# Nanobody design against a Cytophagales nucleotidyltransferase domain-containing protein

Target sequence: MTSLQQITSEFKQSMLRLYGDQLAQVILYGSYARGDYNAESDVDLAVVLHIERVERWREVERIAPVVVDLSVKYNCLISPIVLEASRLNGSQNLFIRHVRQEGIAL

Starting nanobody, numbered sequentially along the chain: QVQLQESGGGLVQAGGSLRLSCAASGSILSGNATTWYRQAPGKQREWVATMLPKDYVLYASSVEGRFTLSRDNAKNTVYLQMNSLKPEDTAVYYCNLRTKSGEYWGQGTQVTVSS

Co-folded model of the target and the binder:
Amino acid sequence: MTSLQQITSEFKQSMLRLYGDQLAQVILYGSYARGDYNAESDVDLAVVLHIERVERWREVERIAPVVVDLSVKYNCLISPIVLEASRLNGSQNLFIRHVRQEGIAL
Amino acid sequence: QVQLQESGGGLVQAGGSLRLSCAASGSILSGNATTWYRQAPGKQREWVATMLPKDYVLYASSVEGRFTLSRDNAKNTVYLQMNSLKPEDTAVYYCNLRTKSGEYWGQGTQVTVSS
């Protein structure tokens, strides 16, 4: 199992523990999803929730301990975003479109 | 064994500023995470901000835009710059260092913001 596989697996397991049924999916995006990463690349992860309106600040604060633990354990930067499942599917926002198009569901 | 020492706390009027320091023994800040927590009397400990490896910083919503984390590797010290202080920022502030081998805490420094 590669370090990326270990990181993403542990992250997803932690999200399942935190969110349970509210977790829609975890998506890897960015350079690791495209395959053009390097040693300085962040591990970009989207946490997609079945919550009608996500307060980004609150959810990032809730997942911060997991991000800290894994970033230290693997000596990398894990860069999470949190968004609603409806926004992932329906938003015309350029960033969300990139997540939808290049992302790998974990 | 890592030892952490917080400093820079004190009494300040609302709207004022303070800079807290967390100095670590040895050269161990790179590759680890440094976190500030705070605890007001009778309340649960609250996460304030974390500096992750590669200097990525996460802030609690209650302090974002007002507080800034920074690091001086030569001094092995993390700073918390606190601006636009409010009475609700009154608390004992604790520095925490998370490493692969464990977690280390300082003794805390008191911040009191008067109205």
């Amino acid at each position: 199992m590669t370090s990326l596989q270990q990181i993403t697996s542990e992250f997803k397991q932690s999200m399942l523990r935190l969110y349970g049924d509210q977790l829609a999916q975890v998506i890897l995006y960015g350079s690791y999803a495209r395959g053009d990463y390097n040693a300085e690349s962040d591990v970009d992860l989207a946490v997609v929730l079945h919550i009608e309106r996500v307060e980004r600040w609150r959810e990032v604060e809730r997942i911060a301990p997991v991000v800290v633990d894994l970033s230290v354990k693997y000596n990398c930067l894990i860069s999470p975003i949190v968004l609603e499942a409806s926004r992932l599917n329906g938003s015309q926002n350029l960033f969300i479109r990139h997540v939808r198009q290049e992302g790998i569901a974990l | 064994q890592v030892q952490l020492q917080e400093s820079g706390g004190g009494l300040v009027q609302a709207g004022g500023s303070l800079r807290l320091s967390c100095a670590a023994s040895g050269s161990i800040l790179s590759g680890n995470a440094t976190t500030w927590y705070r605890q007001a009397p009778g309340k649960q400990r609250e996460w304030v901000a974390t500096m992750l490896p590669k200097d990525y910083v996460l802030y609690a919503s209650s302090v974002e835009g007002r507080f800034t984390l920074s690091r001086d590797n030569a001094k092995n010290t993390v700073y918390l710059q606190m601006n636009s202080l409010k009475p609700e920022d009154t608390a004992v502030y604790y520095c925490n260092l998370r490493t692969k081998s464990g977690e280390y805490w300082g003794q805390g420094t008191q911040v009191t913001v008067s109205s």

All structures were modelled, and the effects on binding were predicted from those models rather than measured.

## Across the three CDRs

Trial 1 introduced Ala33Ile in the nanobody's CDR1, with Thr50Ala and Tyr56Trp in CDR2. Predicted binding was weaker than for the starting design, which remained the current lead. Two side chains grew and one lost its hydroxyl, but neither design could be placed reliably on the target, so contacts could not explain the difference.

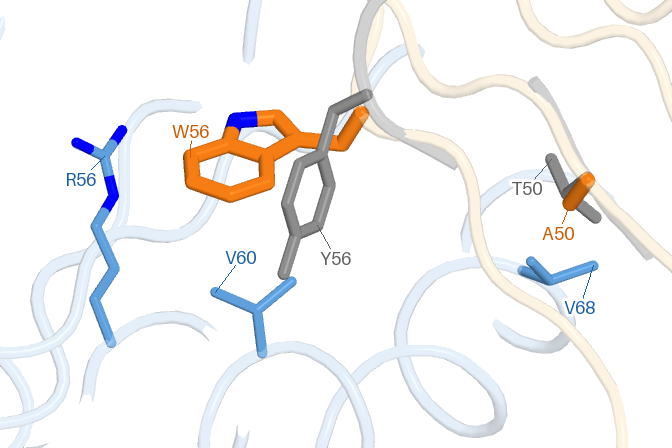
Tyr56Trp and Thr50Ala near target Arg56, Val60 and Val68, with the old binder overlaid on the new pose (old side chains gray, new ones orange, target residues blue). Dashes in these pictures mark polar contacts in a single prediction; the text follows the consensus of the predictions, so the two can differ.

Trial 2 combined Ile28Ser and Asn32Asp in CDR1 with Lys100Pro in CDR3, and it ranked worse. The mutations made CDR1 more polar, lowered the net charge and restricted the CDR3 backbone. The binding mode stayed uncertain.

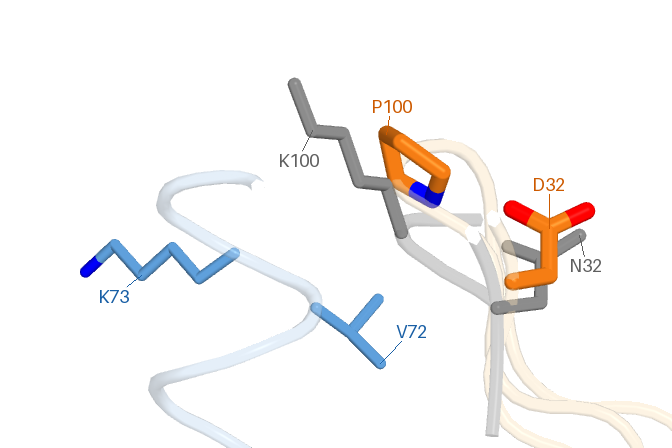
Lys100Pro and Asn32Asp with target Val72 and Lys73.

In trial 3, Ala33Leu in CDR1 was paired with Leu52Arg in CDR2. Predicted affinity decreased. Arginine put a long, charged side chain in place of a hydrophobic one, but without a dependable model of the complex its partners were unknown.

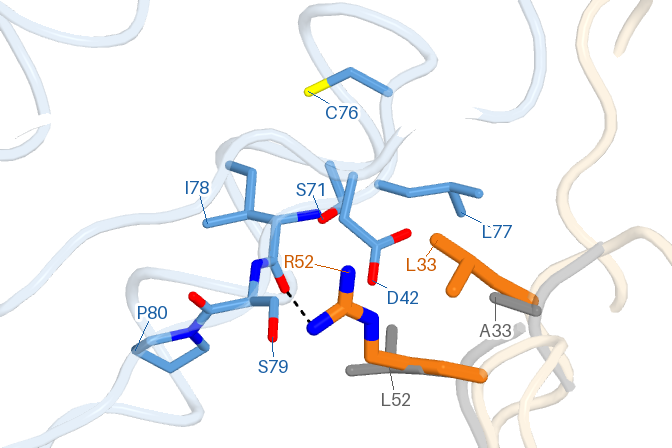
Leu52Arg and Ala33Leu near target Asp42, Ser71 and Cys76 to Pro80, with the old binder overlaid on the new pose.

Trial 4 repeated Ala33Leu, this time with Leu52His and Lys54Ser in CDR2. The result was expected to be a weaker binder than the current lead, and its placement was unresolved. Because trials 3 and 4 both altered positions 33 and 52, the cost could not be assigned to either.

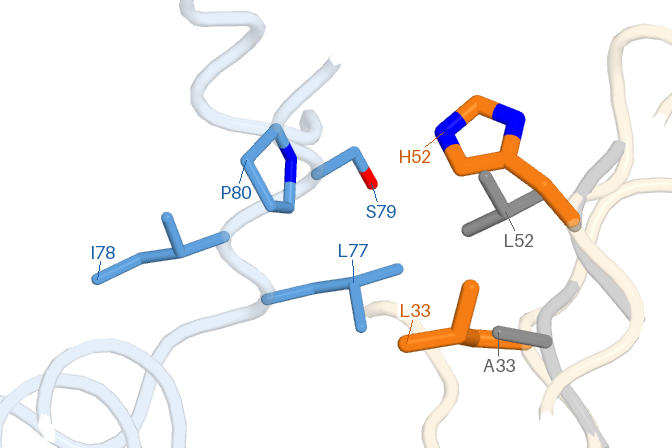
Leu52His and Ala33Leu beside target Leu77 to Pro80, with the old binder overlaid on the new pose.

Trial 5 changed only CDR2, through Leu52Ser and Lys54Asp, and predicted binding weakened. The loop gave up hydrophobic bulk at one position and reversed its charge at the other. No trustworthy orientation emerged.

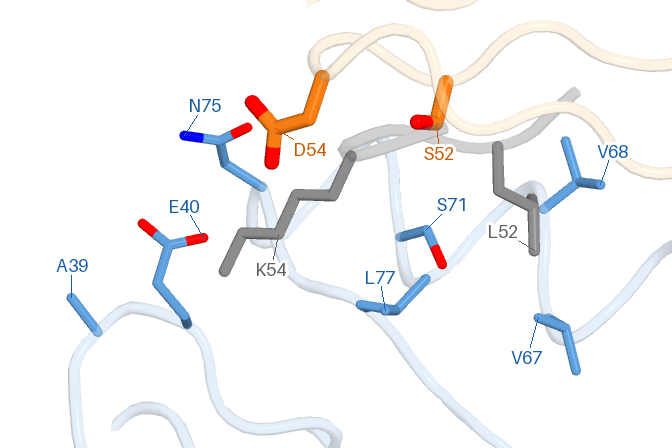
Leu52Ser and Lys54Asp near target Glu40, Val68, Ser71 and Leu77.

Trial 6 made Thr50Asn in CDR2 together with Arg98Leu and Lys100Asp in CDR3. The design ranked worse. CDR3 lost two positive charges and gained a negative one, though the model was too uncertain to show whether that mattered.

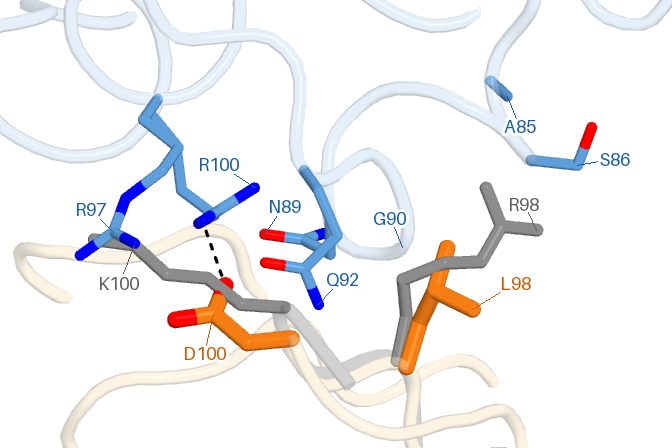
Arg98Leu and Lys100Asp near target Asn89, Gln92, Arg97 and Arg100, with the old binder overlaid on the new pose.

With Tyr56Leu and Leu58Ile, both in CDR2, trial 7 lowered the predicted affinity. These mutations removed an aromatic ring and moved a side-chain branch closer to the backbone. Both new residues were hydrophobic, but no reliable interface formed around them.

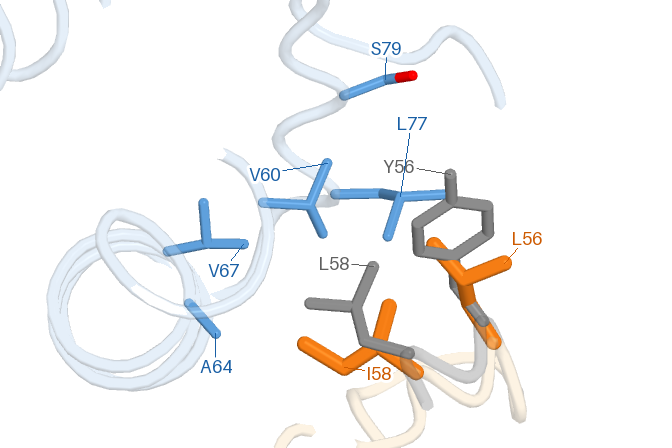
Tyr56Leu and Leu58Ile with target Val60, Ala64, Val67, Leu77 and Ser79.

Trial 8 placed one mutation in each CDR: Asn32Tyr, Pro53Ala and Lys100Glu. Predicted binding was weaker. Replacing proline should have loosened the CDR2 backbone, while glutamate reversed a CDR3 charge, but the combination found no settled position on the target.

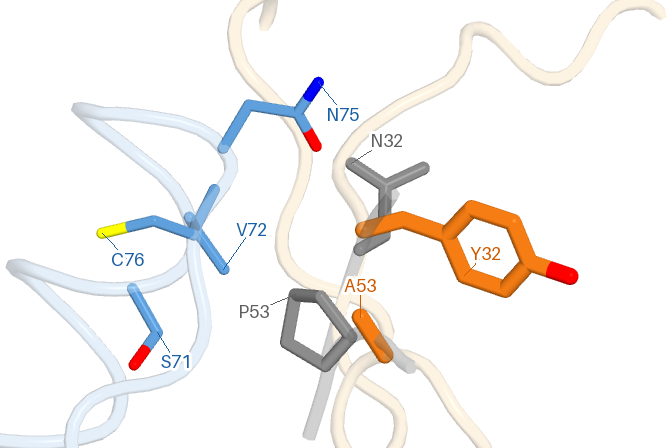
Pro53Ala and Asn32Tyr near target Ser71, Val72, Asn75 and Cys76.

Trial 9, Lys54His in CDR2 plus Lys100Phe in CDR3, was expected to give a weaker binder. Two flexible, positive side chains became largely uncharged rings. Their contacts could not be established.

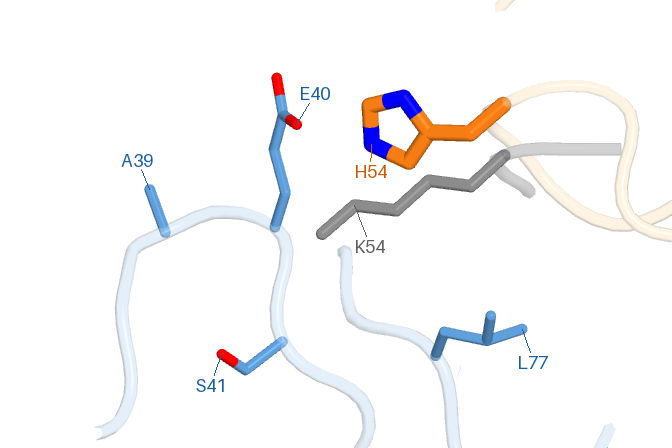
Lys54His beside target Ala39, Glu40, Ser41 and Leu77.

Trial 10 tested Ala33Phe in CDR1 and Thr99Glu in CDR3, and predicted affinity fell. The added aromatic bulk and negative charge left the docking as ambiguous as before.

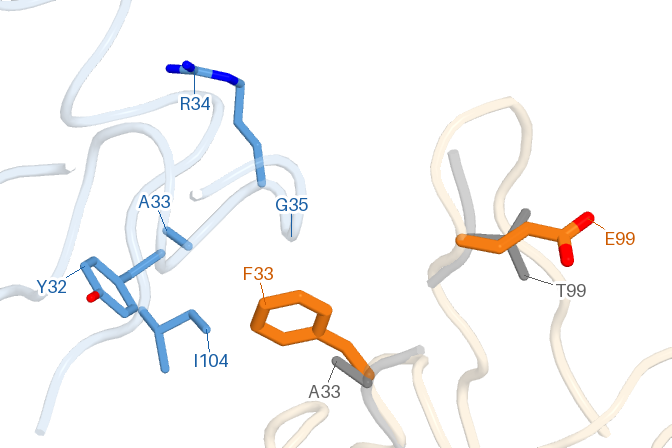
Ala33Phe and Thr99Glu near target Tyr32 to Gly35 and Ile104, with the old binder overlaid on the new pose.

Trial 11 changed neighbouring CDR3 residues with Arg98Tyr and Thr99Ile. It ranked worse, and the more hydrophobic loop produced no credible binding mode. None of the mutations so far was carried forward, so the starting design was still the current lead.

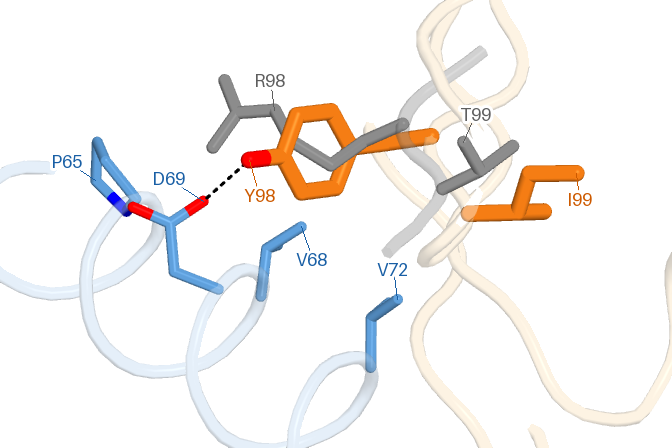
Arg98Tyr and Thr99Ile with target Pro65, Val68, Asp69 and Val72.

## The CDR2 and CDR3 loops

Trial 12 introduced Pro53Lys in CDR2 and Ser101Lys in CDR3. Predicted binding was much stronger, and both mutations entered the current lead. The nanobody now had a well-defined position on the target. Its Lys53 hydrogen-bonded to the backbone of Asn75 and lay against Cys76, both in a target loop, whereas Lys101 had no consistent partner.

Lysine offers a long hydrocarbon stem and a hydrogen-bond donor, which plausibly suited that loop better than proline did. The contacts pointed to position 53, but the two mutations were not separated, and their added positive charge may also have helped near the target's acidic residues.

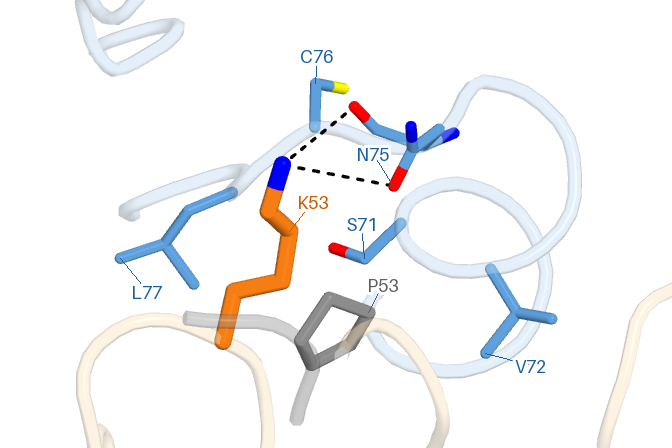
Pro53Lys with target Ser71, Val72, Asn75, Cys76 and Leu77.

Trial 13 replaced the adjacent CDR2 lysines through Lys53Asn and Lys54Asp. Predicted affinity decreased sharply, and the mutations were dropped. In the current lead, Lys53 engaged target Asn75 and Cys76. Lys54 formed a salt bridge with target Asp42, hydrogen-bonded to the Glu40 backbone and rested against Leu77.

The mutant could no longer be placed reliably. Asparagine may have lacked the reach of lysine, and aspartate would have brought a negative charge toward an acidic loop. This fitted the earlier setbacks with serine, aspartate and histidine at position 54, although each had come with other mutations.

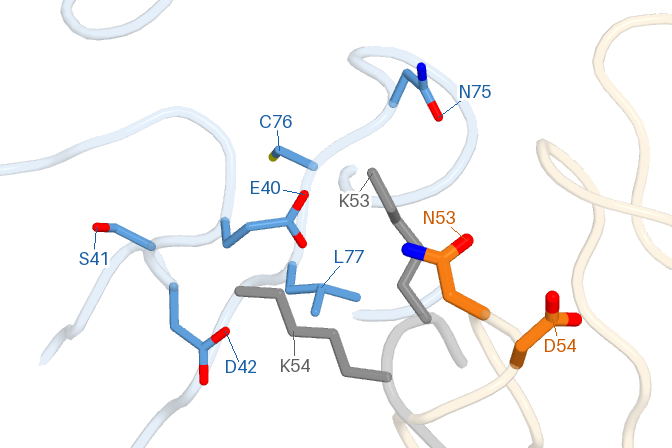
Lys53Asn and Lys54Asp near target Glu40 to Asp42 and Asn75 to Leu77.

Trial 14 made Lys100Thr and Gly102Ala in CDR3. The design was expected to be a stronger binder and became the current lead. Lys100 had only grazed target Val72, Lys73 and Asn75, and Thr100 kept just a light touch on Val72. Position 102 had no stable contact before or after, and framework Ser61 lost its packing against target Trp57.

These contacts did not explain the gain. Removing a positive charge near target Lys73 may have helped, or alanine may have steadied the loop. Charge removal was no general rule, since proline, aspartate, glutamate and phenylalanine at position 100 had all appeared in lower-ranked variants of the starting design.

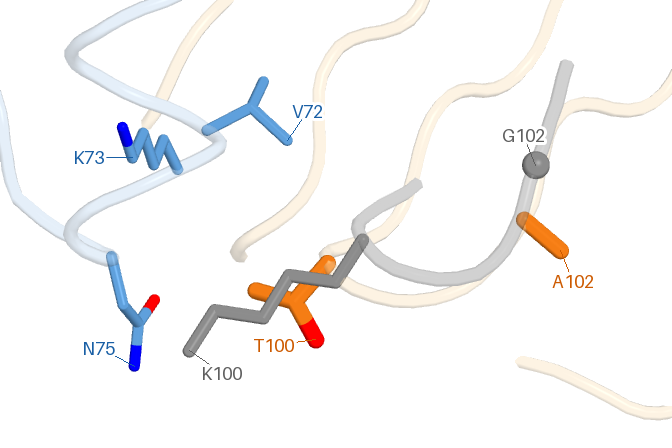
Lys100Thr and Gly102Ala with target Val72, Lys73 and Asn75.

## CDR1 and its neighbouring loops

Trial 15 shortened two side chains with Ala33Gly in CDR1 and Leu52Val in CDR2. It ranked far worse, and neither mutation was kept. Leu52 had nestled against Val68 and Ser71 on a target helix and Leu77 on a strand, while Ala33 had brushed Val68 and Val72. After the mutations, the binding mode was uncertain again.

Valine was probably too short to span the helix and strand, and glycine may have loosened CDR1. Arginine, histidine and serine at position 52 had also been part of weaker designs, consistent with a need for leucine's shape and hydrophobicity, though no trial changed that position alone.

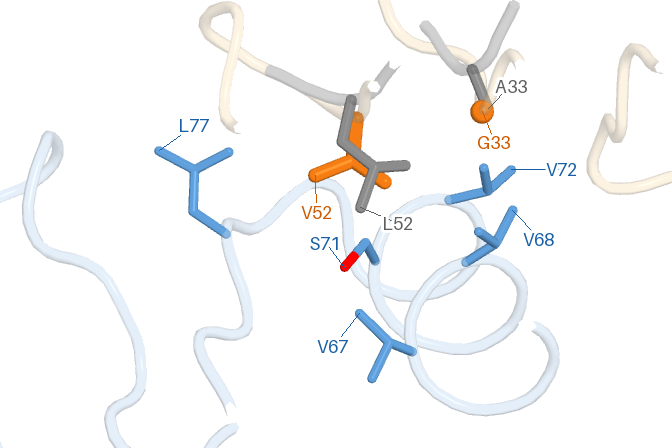
Leu52Val and Ala33Gly near target Val67, Val68, Ser71, Val72 and Leu77.

In trial 16, Gly31Ser in CDR1 and Thr99Ser in CDR3 left predicted binding essentially unchanged. Gly31 had made marginal contact with target Asn75, and Ser31 found no lasting partner. Position 99 skimmed target Val72 as either threonine or serine, while the nanobody's Arg98 gained packing against that valine. Such peripheral shifts apparently mattered little, and the current lead stayed as it was.

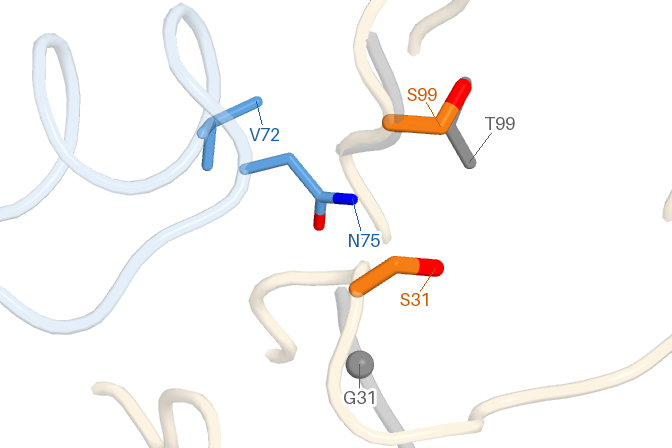
Thr99Ser and Gly31Ser with target Val72 and Asn75.

Trial 17 combined Leu29Pro, Gly31Ser and Asn32Tyr, all in CDR1. Predicted affinity increased, and all three were carried forward. Where Gly31 had only brushed target Asn75, Ser31 now sat against it and hydrogen-bonded both to it and to the Val72 backbone. Tyr32 gained a faint contact with Val72 that Asn32 had lacked, and position 29 still had no steady partner. The nanobody's Lys53 shifted its hydrogen bond from the backbone of Asn75 to the side chain, and also packed against that residue.

A small hydroxyl suits the polar groups where the target helix gives way to a loop. Yet Ser31 had made no such bonds in trial 16, and Tyr32 had been part of the weaker design in trial 8. Proline and tyrosine may have shaped CDR1 so that serine could reach its partners, so the gain belonged to the combination.

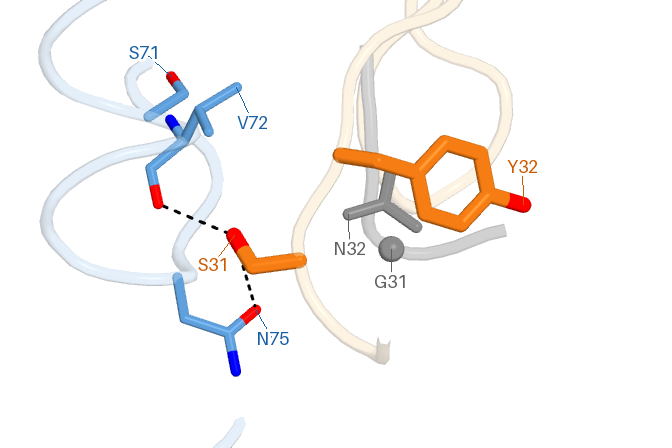
Gly31Ser and Asn32Tyr beside target Ser71, Val72 and Asn75, with the old binder overlaid on the new pose.

## The interface as a whole

The design from trial 17 was the best overall, with a confidently modelled interface and far stronger predicted binding than the start. It carried Leu29Pro, Gly31Ser, Asn32Tyr, Pro53Lys, Lys100Thr, Ser101Lys and Gly102Ala.

Final sequence: QVQLQESGGGLVQAGGSLRLSCAASGSIPSSYATTWYRQAPGKQREWVATMLKKDYVLYASSVEGRFTLSRDNAKNTVYLQMNSLKPEDTAVYYCNLRTTKAEYWGQGTQVTVSS

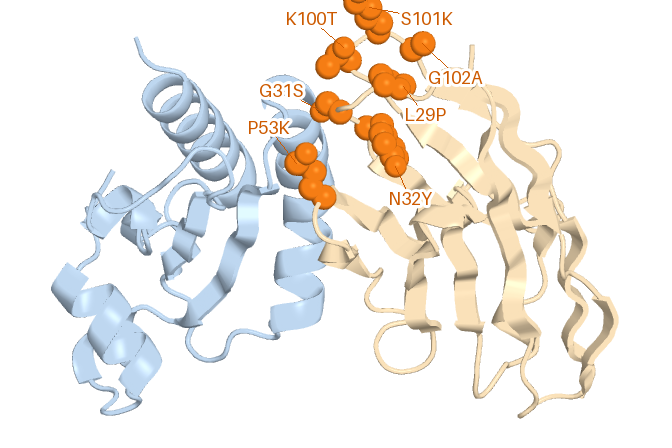
The final complex, with the target pale blue, the binder pale orange and side chains that differ from the start as orange spheres.

The predictions favored hydrophobic and aromatic side chains along the target's helix and strand. The nanobody's Leu52 spanned target Val68, Ser71 and Leu77, and its Tyr56 covered Leu77 and Pro80. Leu58 met target Ala64 and Val67, while compact threonines at 50 and 100 lay against Val68 and Val72, respectively. The framework also contributed: Trp47 rested on target Glu61 and Ala64, and Ser61 hydrogen-bonded to Glu61 and was back against Trp57.

Around that patch, the models favored long, positive side chains and well-placed hydrogen bonds. The nanobody's Lys54 paired with target Asp42, its Arg98 paired with Asp69, and its Lys53 and Ser31 converged on Asn75, the serine apparently needing a suitable CDR1 context. Although every trial changed several residues at once, the predictions argued against shortening Leu52 or making it polar, shrinking Ala33 or adding bulk there, and replacing the lysines at 53 and 54 with short or acidic residues.